The surface that the binder covers combines strands bearing histidines, helices with leucine and tyrosine side chains, and loops rich in lysine and arginine. It belongs to the VLRF1 domain of the tRNA endonuclease vms-1 from Caenorhabditis elegans. The binder is a nanobody, whose framework supports three variable loops, CDR1, CDR2 and CDR3.

Target sequence: RPFDCAIFLWNGGHFAAAMFENDKMTVQKSFHRYVARAKQGGVQSQHDSGGKGAAKSAGAQLRRYNEQKMKEEIQSIMSSWKSRLQKTPLLFIRCAAYHRNIFFEADAGIETRDDRIRTIPFETKRPNIDEISDCWQRLQQV

Starting nanobody: EVQLVESGGRLVRTGGSLRLSCAASGFTLSIIEMGWFRQAPGKEREVVAAIEIDDGDAWHADFVKGRFTISRDNAKNTVYLQMNSLKPEDTAVYYCAAVADDPDDDGFRFSLYWGQGTQVTVSS

Predicted structure:
């Protein structure tokens, strides 16, 4: 029996998602964005060292734009997968609680009360396609 | 270690155009994003535009939309800022920035590199 589902993993600046249909990963996407504070590196790197003022503000500006870009990219992925997402019997979402609404705000027809949404009952590593595949296998063993 | 060298800043008249370049060199880390910031005298440094290295996805601050365009030449490890319809309020030191990803981190250990800056002056 095929284990058809969608799996979304989002941790910090790492995102990975895939859909499985008839035992095949039919669509997939992953990406990584700068959304966390950076340590200083190289010549003239003091601008995002965690201090106050102009350097801290500049790094924070870039991170805020990148956070918005992550949200937009995730919603774009969900919109492009809309027909598949409406047909899949199960949706697994792993993210911080304050990020969950991004999935429901997407143009994919998924509501907060959607009965297909499931929790992943085990710890997951950094989001990437290999971790998605591992999750898919482990979810079948319960 | 990544080093960033900006070039192309100069004096131009209002309405003019200018292209800034930023070449990345040195020990090559996984650079995932590059961008341009500017700082006018007495003001905070502000982001102008940035570009993702892998897919070329770019964004521009609202105050420069339609006038400035960021681009990347992957073969040269160089990003550009094409600046059109320049205004006196665009006068600033323009800084290139690069974000590198540490291969062993969990996505929370980035390094942020800055160039020395290049002066752009727009006269009335």
């Amino acid at each position: 029996r095929p284990f058809d589902c969608a799996i979304f993993l989002w941790n910090g600046g790492h995102f990975a998602a895939a859909m499985f249909e008839n035992d095949k990963m039919t669509v997939q996407k992953s990406f990584h964005r700068y959304v966390a504070r950076a340590k200083q590196g190289g010549v003239q790197s003091q601008h995002d060292s965690g201090g106050k003022g102009a350097a801290k503000s500049a790094g924070a500006q870039l991170r805020r734009y990148n956070e918005q870009k992550m949200k937009e990219e995730i919603q774009s992925i969900m919109s492009s997968w809309k027909s598949r997402l409406q047909k899949t019997p199960l949706l697994f979402i792993r993210c911080a609680a304050y990020h969950r609404n991004i999935f429901f705000e997407a143009d994919a027809g998924i509501e907060t009360r959607d009965d297909r949404i499931r929790t992943i009952p085990f710890e997951t590593k950094r989001p990437n396609i290999d971790e998605i595949s591992d999750c898919w296998q482990r979810l079948q063993q319960v | 270690e990544v080093q960033l060298v900006e070039s192309g800043g100069r004096l131009v008249r209002t309405g003019g155009s200018l292209r800034l370049s930023c070449a990345a060199s040195g020990f090559t880390l996984s650079i995932i994003e590059m961008g341009w910031f500017r700082q006018a005298p007495g003001k905070e440094r502000e982001v102008v535009a940035a570009i993702e290295i892998d897919d070329g996805d770019a964004w521009h601050a609202d105050f420069v939309k339609g006038r400035f365009t960021i681009s990347r030449d992957n073969a040269k490890n160089t990003v550009y800022l094409q600046m059109n319809s320049l205004k006196p309020e665009d006068t600033a030191v323009y800084y290139c920035a690069a974000v590198a990803d540490d291969p062993d981190d969990d996505g929370f250990r980035f390094s942020l590199y800055w160039g020395q800056g290049t002066q752009v002056t727009v006269s009335s």

All structures and binding effects here come from a structure prediction model, not from experiments. Residues are numbered sequentially along each chain, without an antibody numbering scheme. Each round alters the template, meaning the best design so far, and residues belong to the binder unless marked as the target's.

What happens on changing phenylalanine 108 to histidine and phenylalanine 110 to threonine, both in CDR3?

Prediction: binding is about the same. The model cannot place the nanobody reliably with either the phenylalanines or their more polar replacements, so there are no contacts to compare. The starting design remains the template.

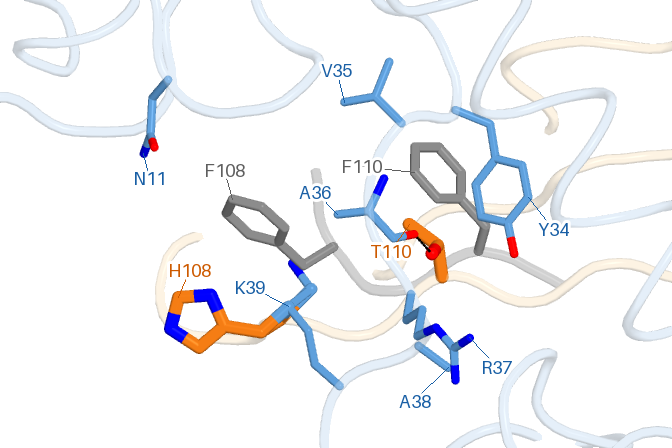
Phenylalanine 108 to histidine and phenylalanine 110 to threonine, with old side chains gray, new ones orange, and target residues, including Tyr34 and Lys39, blue. Throughout, dashed lines are the polar contacts of just the one model drawn; only those that persist from model to model count as bonds in the text.

How does CDR3 take aspartate 102 to glutamate with phenylalanine 108 to isoleucine?

Prediction: probably a loss. An acid lengthens and a ring gives way to a branched chain, but neither design settles on the target, so contacts offer no explanation. Both changes are dropped.

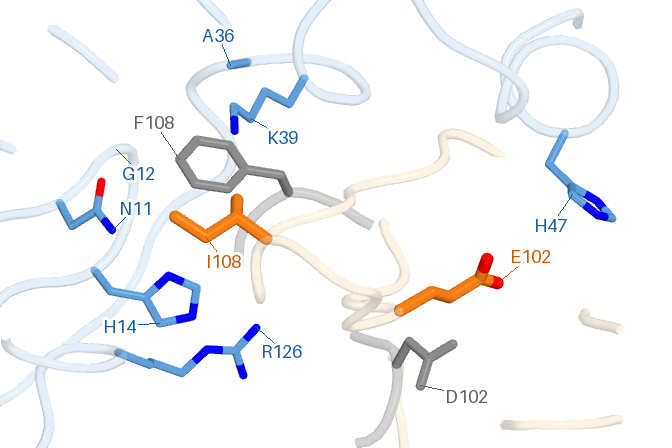
Aspartate 102 to glutamate and phenylalanine 108 to isoleucine, with target His14, Lys39 and Arg126.

What about glutamate 52 to arginine in CDR2 and aspartate 106 to proline in CDR3?

Prediction: a large gain. The nanobody now has a well-defined position. Arg52 forms a salt bridge with target Glu73, despite lying near the positive target Arg33, and the backbone of Pro106 hydrogen bonds to target His14 and Arg126. The charge reversal may suit the target's glutamate, and proline may stiffen the loop, but their contributions cannot be separated. This design becomes the template.

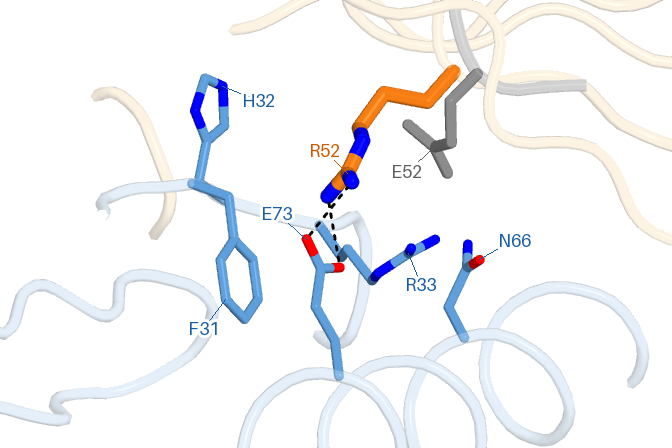
Glutamate 52 to arginine, with target Arg33 and Glu73.

In CDR1, what follows from serine 30 to glutamate and glutamate 33 to glutamine?

Prediction: the design is expected to bind better. Glu30 grazes target His32, where serine had no lasting partner. Gln33, like the glutamate before it, rests on target Leu62 and hydrogen bonds to target Asn66, and a neutral amide may sit more comfortably beside leucine. The nanobody also shifts, losing framework contacts with target Gln61 while Ala50 reaches target Leu62 and Asp57 bonds to target Tyr65. Both changes are kept.

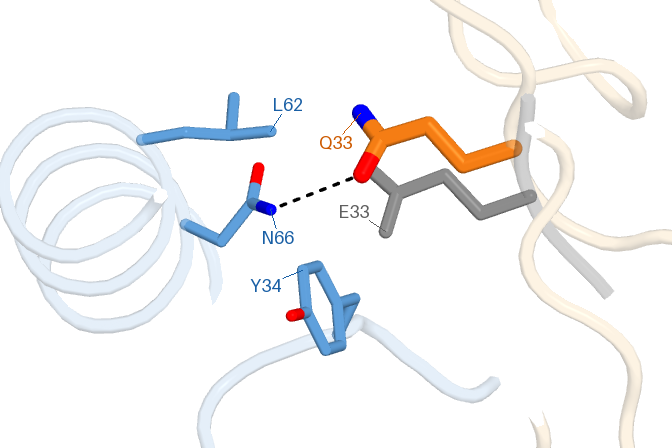
Glutamate 33 to glutamine, with target Tyr34, Leu62 and Asn66.

How do leucine 29 to phenylalanine in CDR1, arginine 52 to methionine in CDR2 and serine 111 to leucine in CDR3 fare together?

Prediction: this design probably binds worse. Met52 still lies against target Arg33 but cannot form the salt bridge to target Glu73. Leu111 keeps serine's contact with target Lys39 and adds target Gly41, while position 29 has no steady partner either way. Elsewhere, Trp59 loses target Gln61 and Leu62, which may contribute. The template stands.

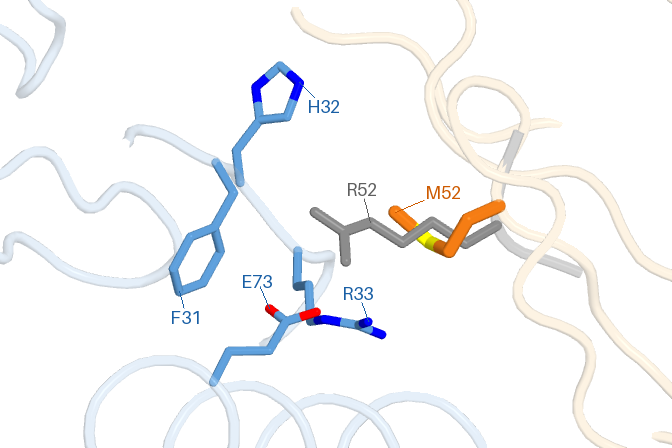
Arginine 52 to methionine, with target Arg33 and Glu73.

What if CDR3 receives aspartate 101 to glutamate, proline 103 to glutamate and phenylalanine 108 to tyrosine?

Prediction: a loss. Asp101 hydrogen bonds to target His32 and pairs with target Arg126, whereas Glu101 holds neither in the shifted complex. Tyr108 keeps the backbone bond to target His14 and stays against target Arg126, but leaves target Lys125. Position 103 trades a faint touch on target Arg126 for a hydrogen bond to target Gln44, apparently too little compensation. Nothing is kept.

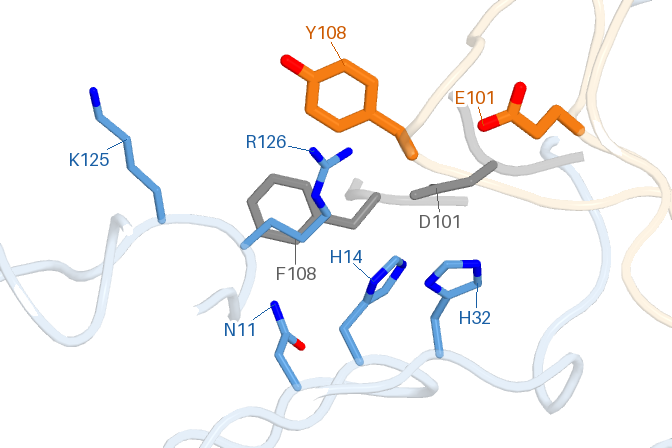
Aspartate 101 to glutamate and phenylalanine 108 to tyrosine, with target His32, Lys125 and Arg126.

What do arginine 52 to methionine and serine 111 to leucine do as a pair?

Prediction: binding is essentially unchanged. Leu111 again extends to target Gly41. Met52 gives up the bridge to target Glu73 but also removes a positive charge beside target Arg33, so these effects may offset one another. Arginine thus seems replaceable here, at least alongside Leu111. The template stays as it is.

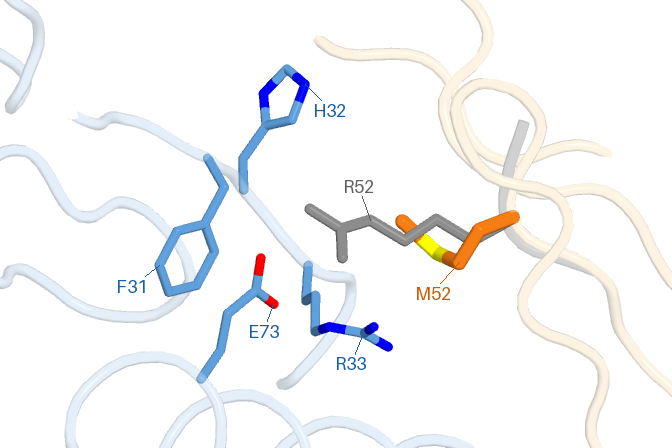
Arginine 52 to methionine, with target Phe31, His32, Arg33 and Glu73.

And leucine 29 to phenylalanine, proline 103 to glutamate and serine 111 to leucine?

Prediction: a gain. Leu111 lies across target Lys39 and Gly41, where serine met only the lysine, plausibly giving that loop more nonpolar cover. Phe29 finds no steady partner, and Glu103, like proline, only brushes target Arg126. Each change has already appeared in a round without a predicted gain, so the combination seems to matter, and contacts explain it only partly. All three enter the template.

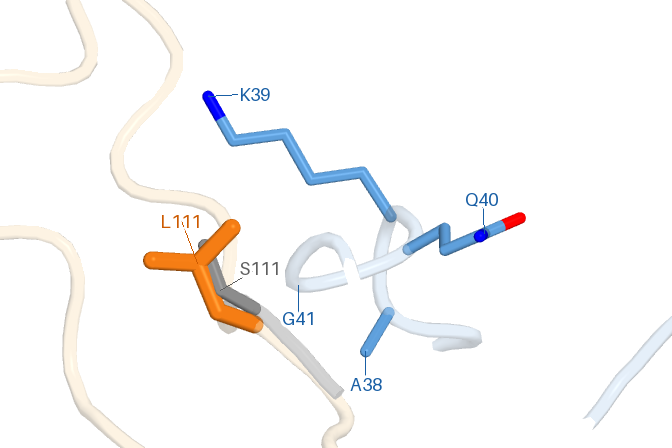
Serine 111 to leucine, with target Lys39, Gln40 and Gly41.

What comes of glutamate 30 to arginine with aspartate 101 to glutamate?

Prediction: the design binds far worse in the model. Arg30 preserves the hydrogen bond that Glu30 now makes to target His32. Glu101, however, abandons target His32 and Arg126 for a bond to target His14, and Ile32 slips off target Arg33 and Tyr34. The longer acid may fit poorly, although the charge reversal could share the blame. Neither change is retained.

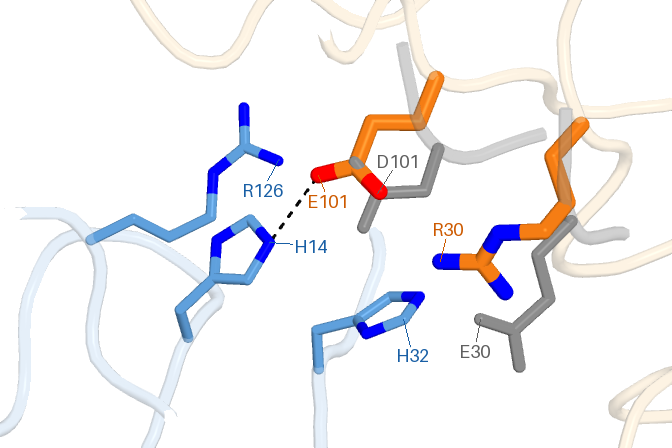
Glutamate 30 to arginine and aspartate 101 to glutamate, with target His14, His32 and Arg126.

How does the template respond to isoleucine 32 to threonine in CDR1 and aspartate 54 to glycine in CDR2?

Prediction: a large loss. Isoleucine spans target His32, Arg33 and Tyr34, while the smaller, more polar threonine reaches only the histidine. Glycine has no side chain to replace aspartate's salt bridge with target Arg33. Both changes thus release the same arginine, a likely source of the cost, and both are discarded.

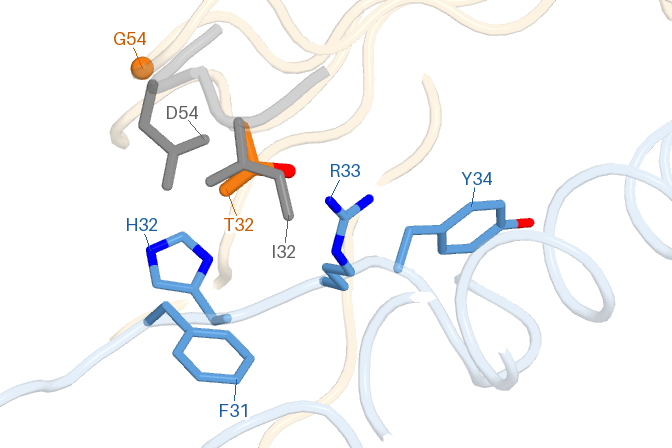
Isoleucine 32 to threonine and aspartate 54 to glycine, with target His32, Arg33 and Tyr34.

What is the effect of aspartate 101 to glutamate, phenylalanine 108 to glycine and phenylalanine 110 to isoleucine?

Prediction: much worse binding. This time Glu101 keeps the bonds to target His32 and Arg126, which points toward the missing rings. Phe108 nestles against target Asn11, Lys125, Arg126 and Pro127, whereas glycine scarcely reaches the arginine. Ile110 retains target Tyr34 and the backbone bond to target Lys39, but exchanges target His14, His32 and Arg33 for Ala38. The template is unchanged.

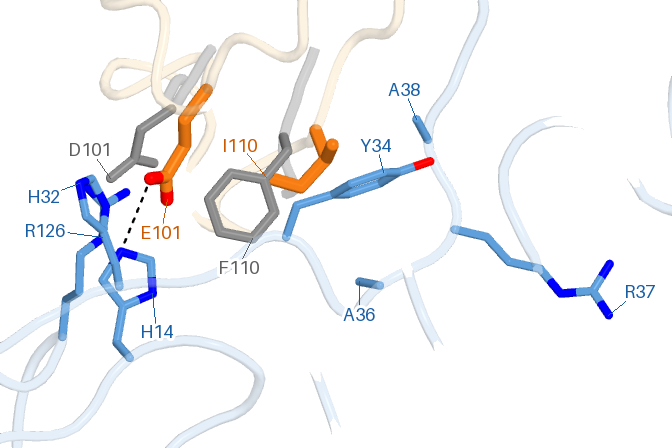
Aspartate 101 to glutamate and phenylalanine 110 to isoleucine, with target His32, Tyr34 and Arg126.

Where do glutamate 30 to serine, phenylalanine 110 to tyrosine and leucine 111 to proline lead?

Prediction: to a large loss. The nanobody no longer docks reliably, so the old contacts with target His32, Lys39 and Gly41 have no trustworthy counterparts. Proline might distort the stretch of CDR3 that pairs with the target's backbone, or tyrosine's hydroxyl might crowd the ring's site. All three changes are set aside.

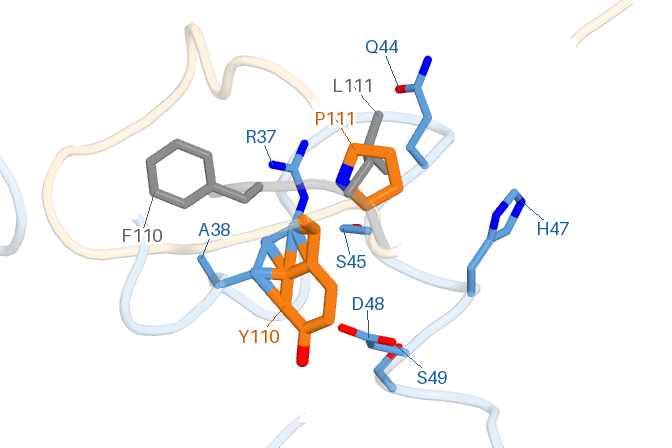
Phenylalanine 110 to tyrosine and leucine 111 to proline, with the old binder overlaid on the new pose near target Arg37, Gln44 and His47.

What if isoleucine 32 to threonine accompanies aspartate 101 to glutamate?

Prediction: this pair is expected to bind far worse. Thr32 again loses target Arg33 and Tyr34. Glu101 keeps the salt bridge to target Arg126 but moves from target His32 to His14, and Glu30 also lets go of target His32. Preserving charge appears insufficient when the fit around that histidine loosens. The template holds.

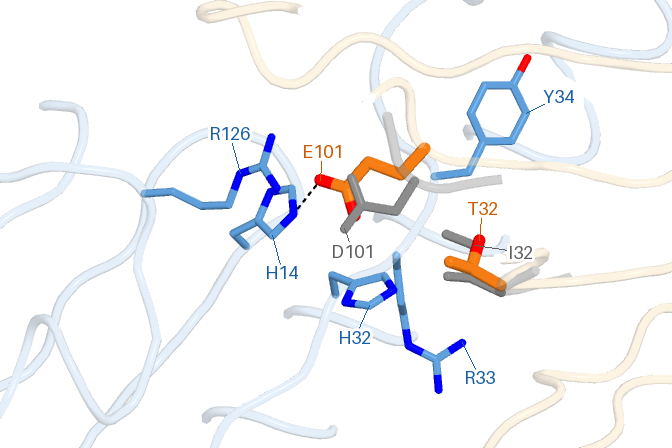
Isoleucine 32 to threonine and aspartate 101 to glutamate, with target His14, His32 and Tyr34.

How about isoleucine 32 to serine, aspartate 101 to tryptophan and phenylalanine 108 to glutamine?

Prediction: a steep loss. In the shifted complex, Ser32 touches only target His32. Trp101 leans on target His14, His32 and Arg126 without aspartate's hydrogen bond or salt bridge, and Gln108 loses target Asn11, Lys125 and Pro127. Tryptophan's bulk apparently cannot make up for all this, and none of the changes is kept.

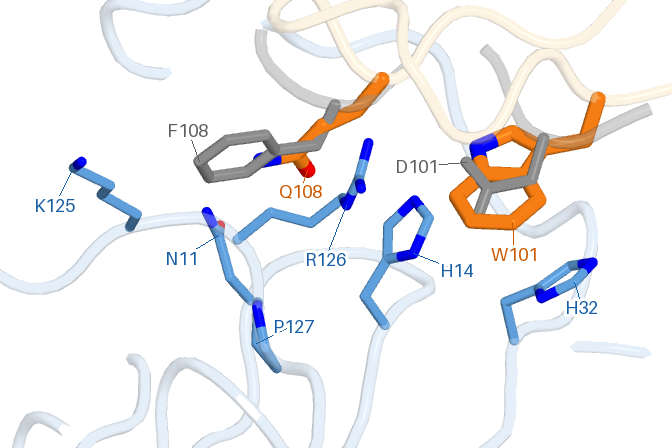
Aspartate 101 to tryptophan and phenylalanine 108 to glutamine, with target His14, His32 and Arg126.

What results from glutamate 30 to arginine and, in CDR3, valine 99 to leucine?

Prediction: far worse binding. In the template, Glu30 bonds to target His32 and Val99 rests on target Tyr34, but the new design has no dependable placement. Leucine may be too large, or arginine unwelcome near a positive surface; contacts cannot decide. Both changes are dropped.

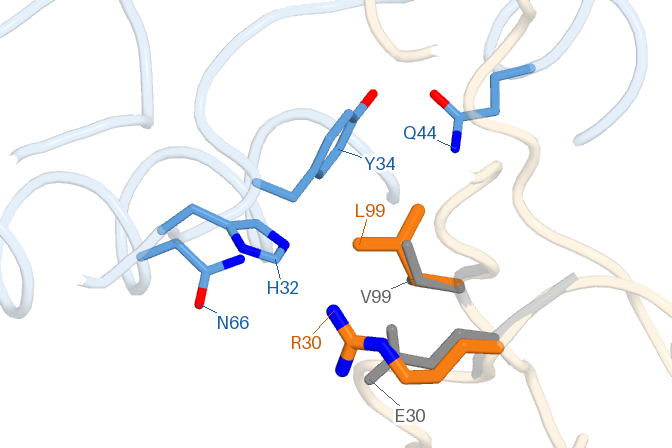
Glutamate 30 to arginine and valine 99 to leucine, with the old binder overlaid on the new pose near target His32 and Tyr34.

How do glutamine 33 to valine and phenylalanine 108 to glutamine perform?

Prediction: the loss is large. Valine's side chain cannot hydrogen bond to target Asn66, and it also leaves target Leu62, merely grazing target Tyr34. Gln108 bonds to target Asn11 and still meets target Arg126, but loses target Lys125 and Pro127 and the backbone bond to target His14. Either change could be responsible, and neither is carried forward.

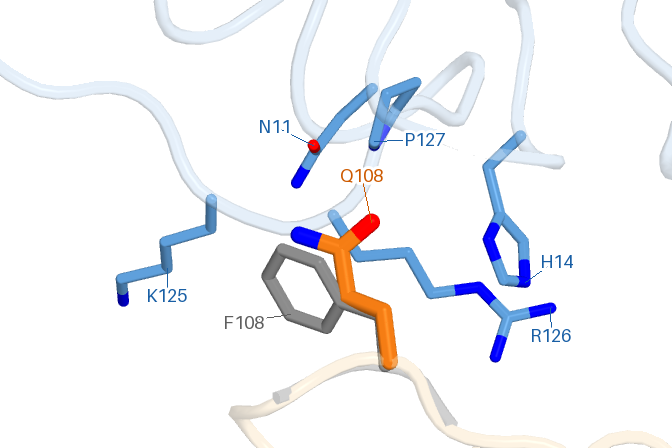
Phenylalanine 108 to glutamine, with target Asn11, Lys125, Arg126 and Pro127.

The best design overall is the template from round eight, which is predicted to bind far better than the start. It carries leucine 29 to phenylalanine, serine 30 to glutamate, glutamate 33 to glutamine, glutamate 52 to arginine, proline 103 to glutamate, aspartate 106 to proline and serine 111 to leucine.

Final nanobody: EVQLVESGGRLVRTGGSLRLSCAASGFTFEIIQMGWFRQAPGKEREVVAAIRIDDGDAWHADFVKGRFTISRDNAKNTVYLQMNSLKPEDTAVYYCAAVADDEDDPGFRFLLYWGQGTQVTVSS

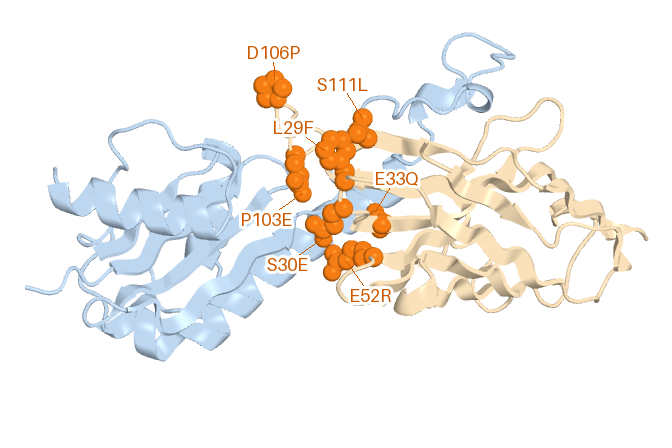
The whole final complex, with the target pale blue, the binder pale orange and side chains that differ from the start as orange spheres.

The predictions favor a CDR3 that combines aromatic packing with well-placed acids: Phe108 against target Lys125 to Pro127, Phe110 against target His14 and His32 to Tyr34, and the short Asp101 between target His32 and Arg126. Compact Val99 meets target Tyr34, while Asp102 and Asp105 pair with target Lys39. Leu111 covers that lysine's loop, to which the backbones of Phe110 and Leu112 hydrogen bond.

Elsewhere they favor hydrophobic Ile32 across target His32 to Tyr34, Glu30 near target His32, an amide at position 33 for target Asn66, and acids at 54 and 57 for target Arg33 and Lys69. Val47, Ala50 and Trp59 supply nonpolar cover for target Leu62. Arg52 and Pro106 arrive together with a large predicted gain, though methionine at 52 can be tolerated.

The predictions disfavor designs that enlarge Asp101, shrink Ile32, replace the phenylalanines at 108 and 110 in the docked binder, or put arginine at 30. Valine at 33, glycine at 54, leucine at 99 and proline at 111 also accompany large predicted losses. Because every round combines changes, these preferences are inferences, firmest where the same pattern recurs.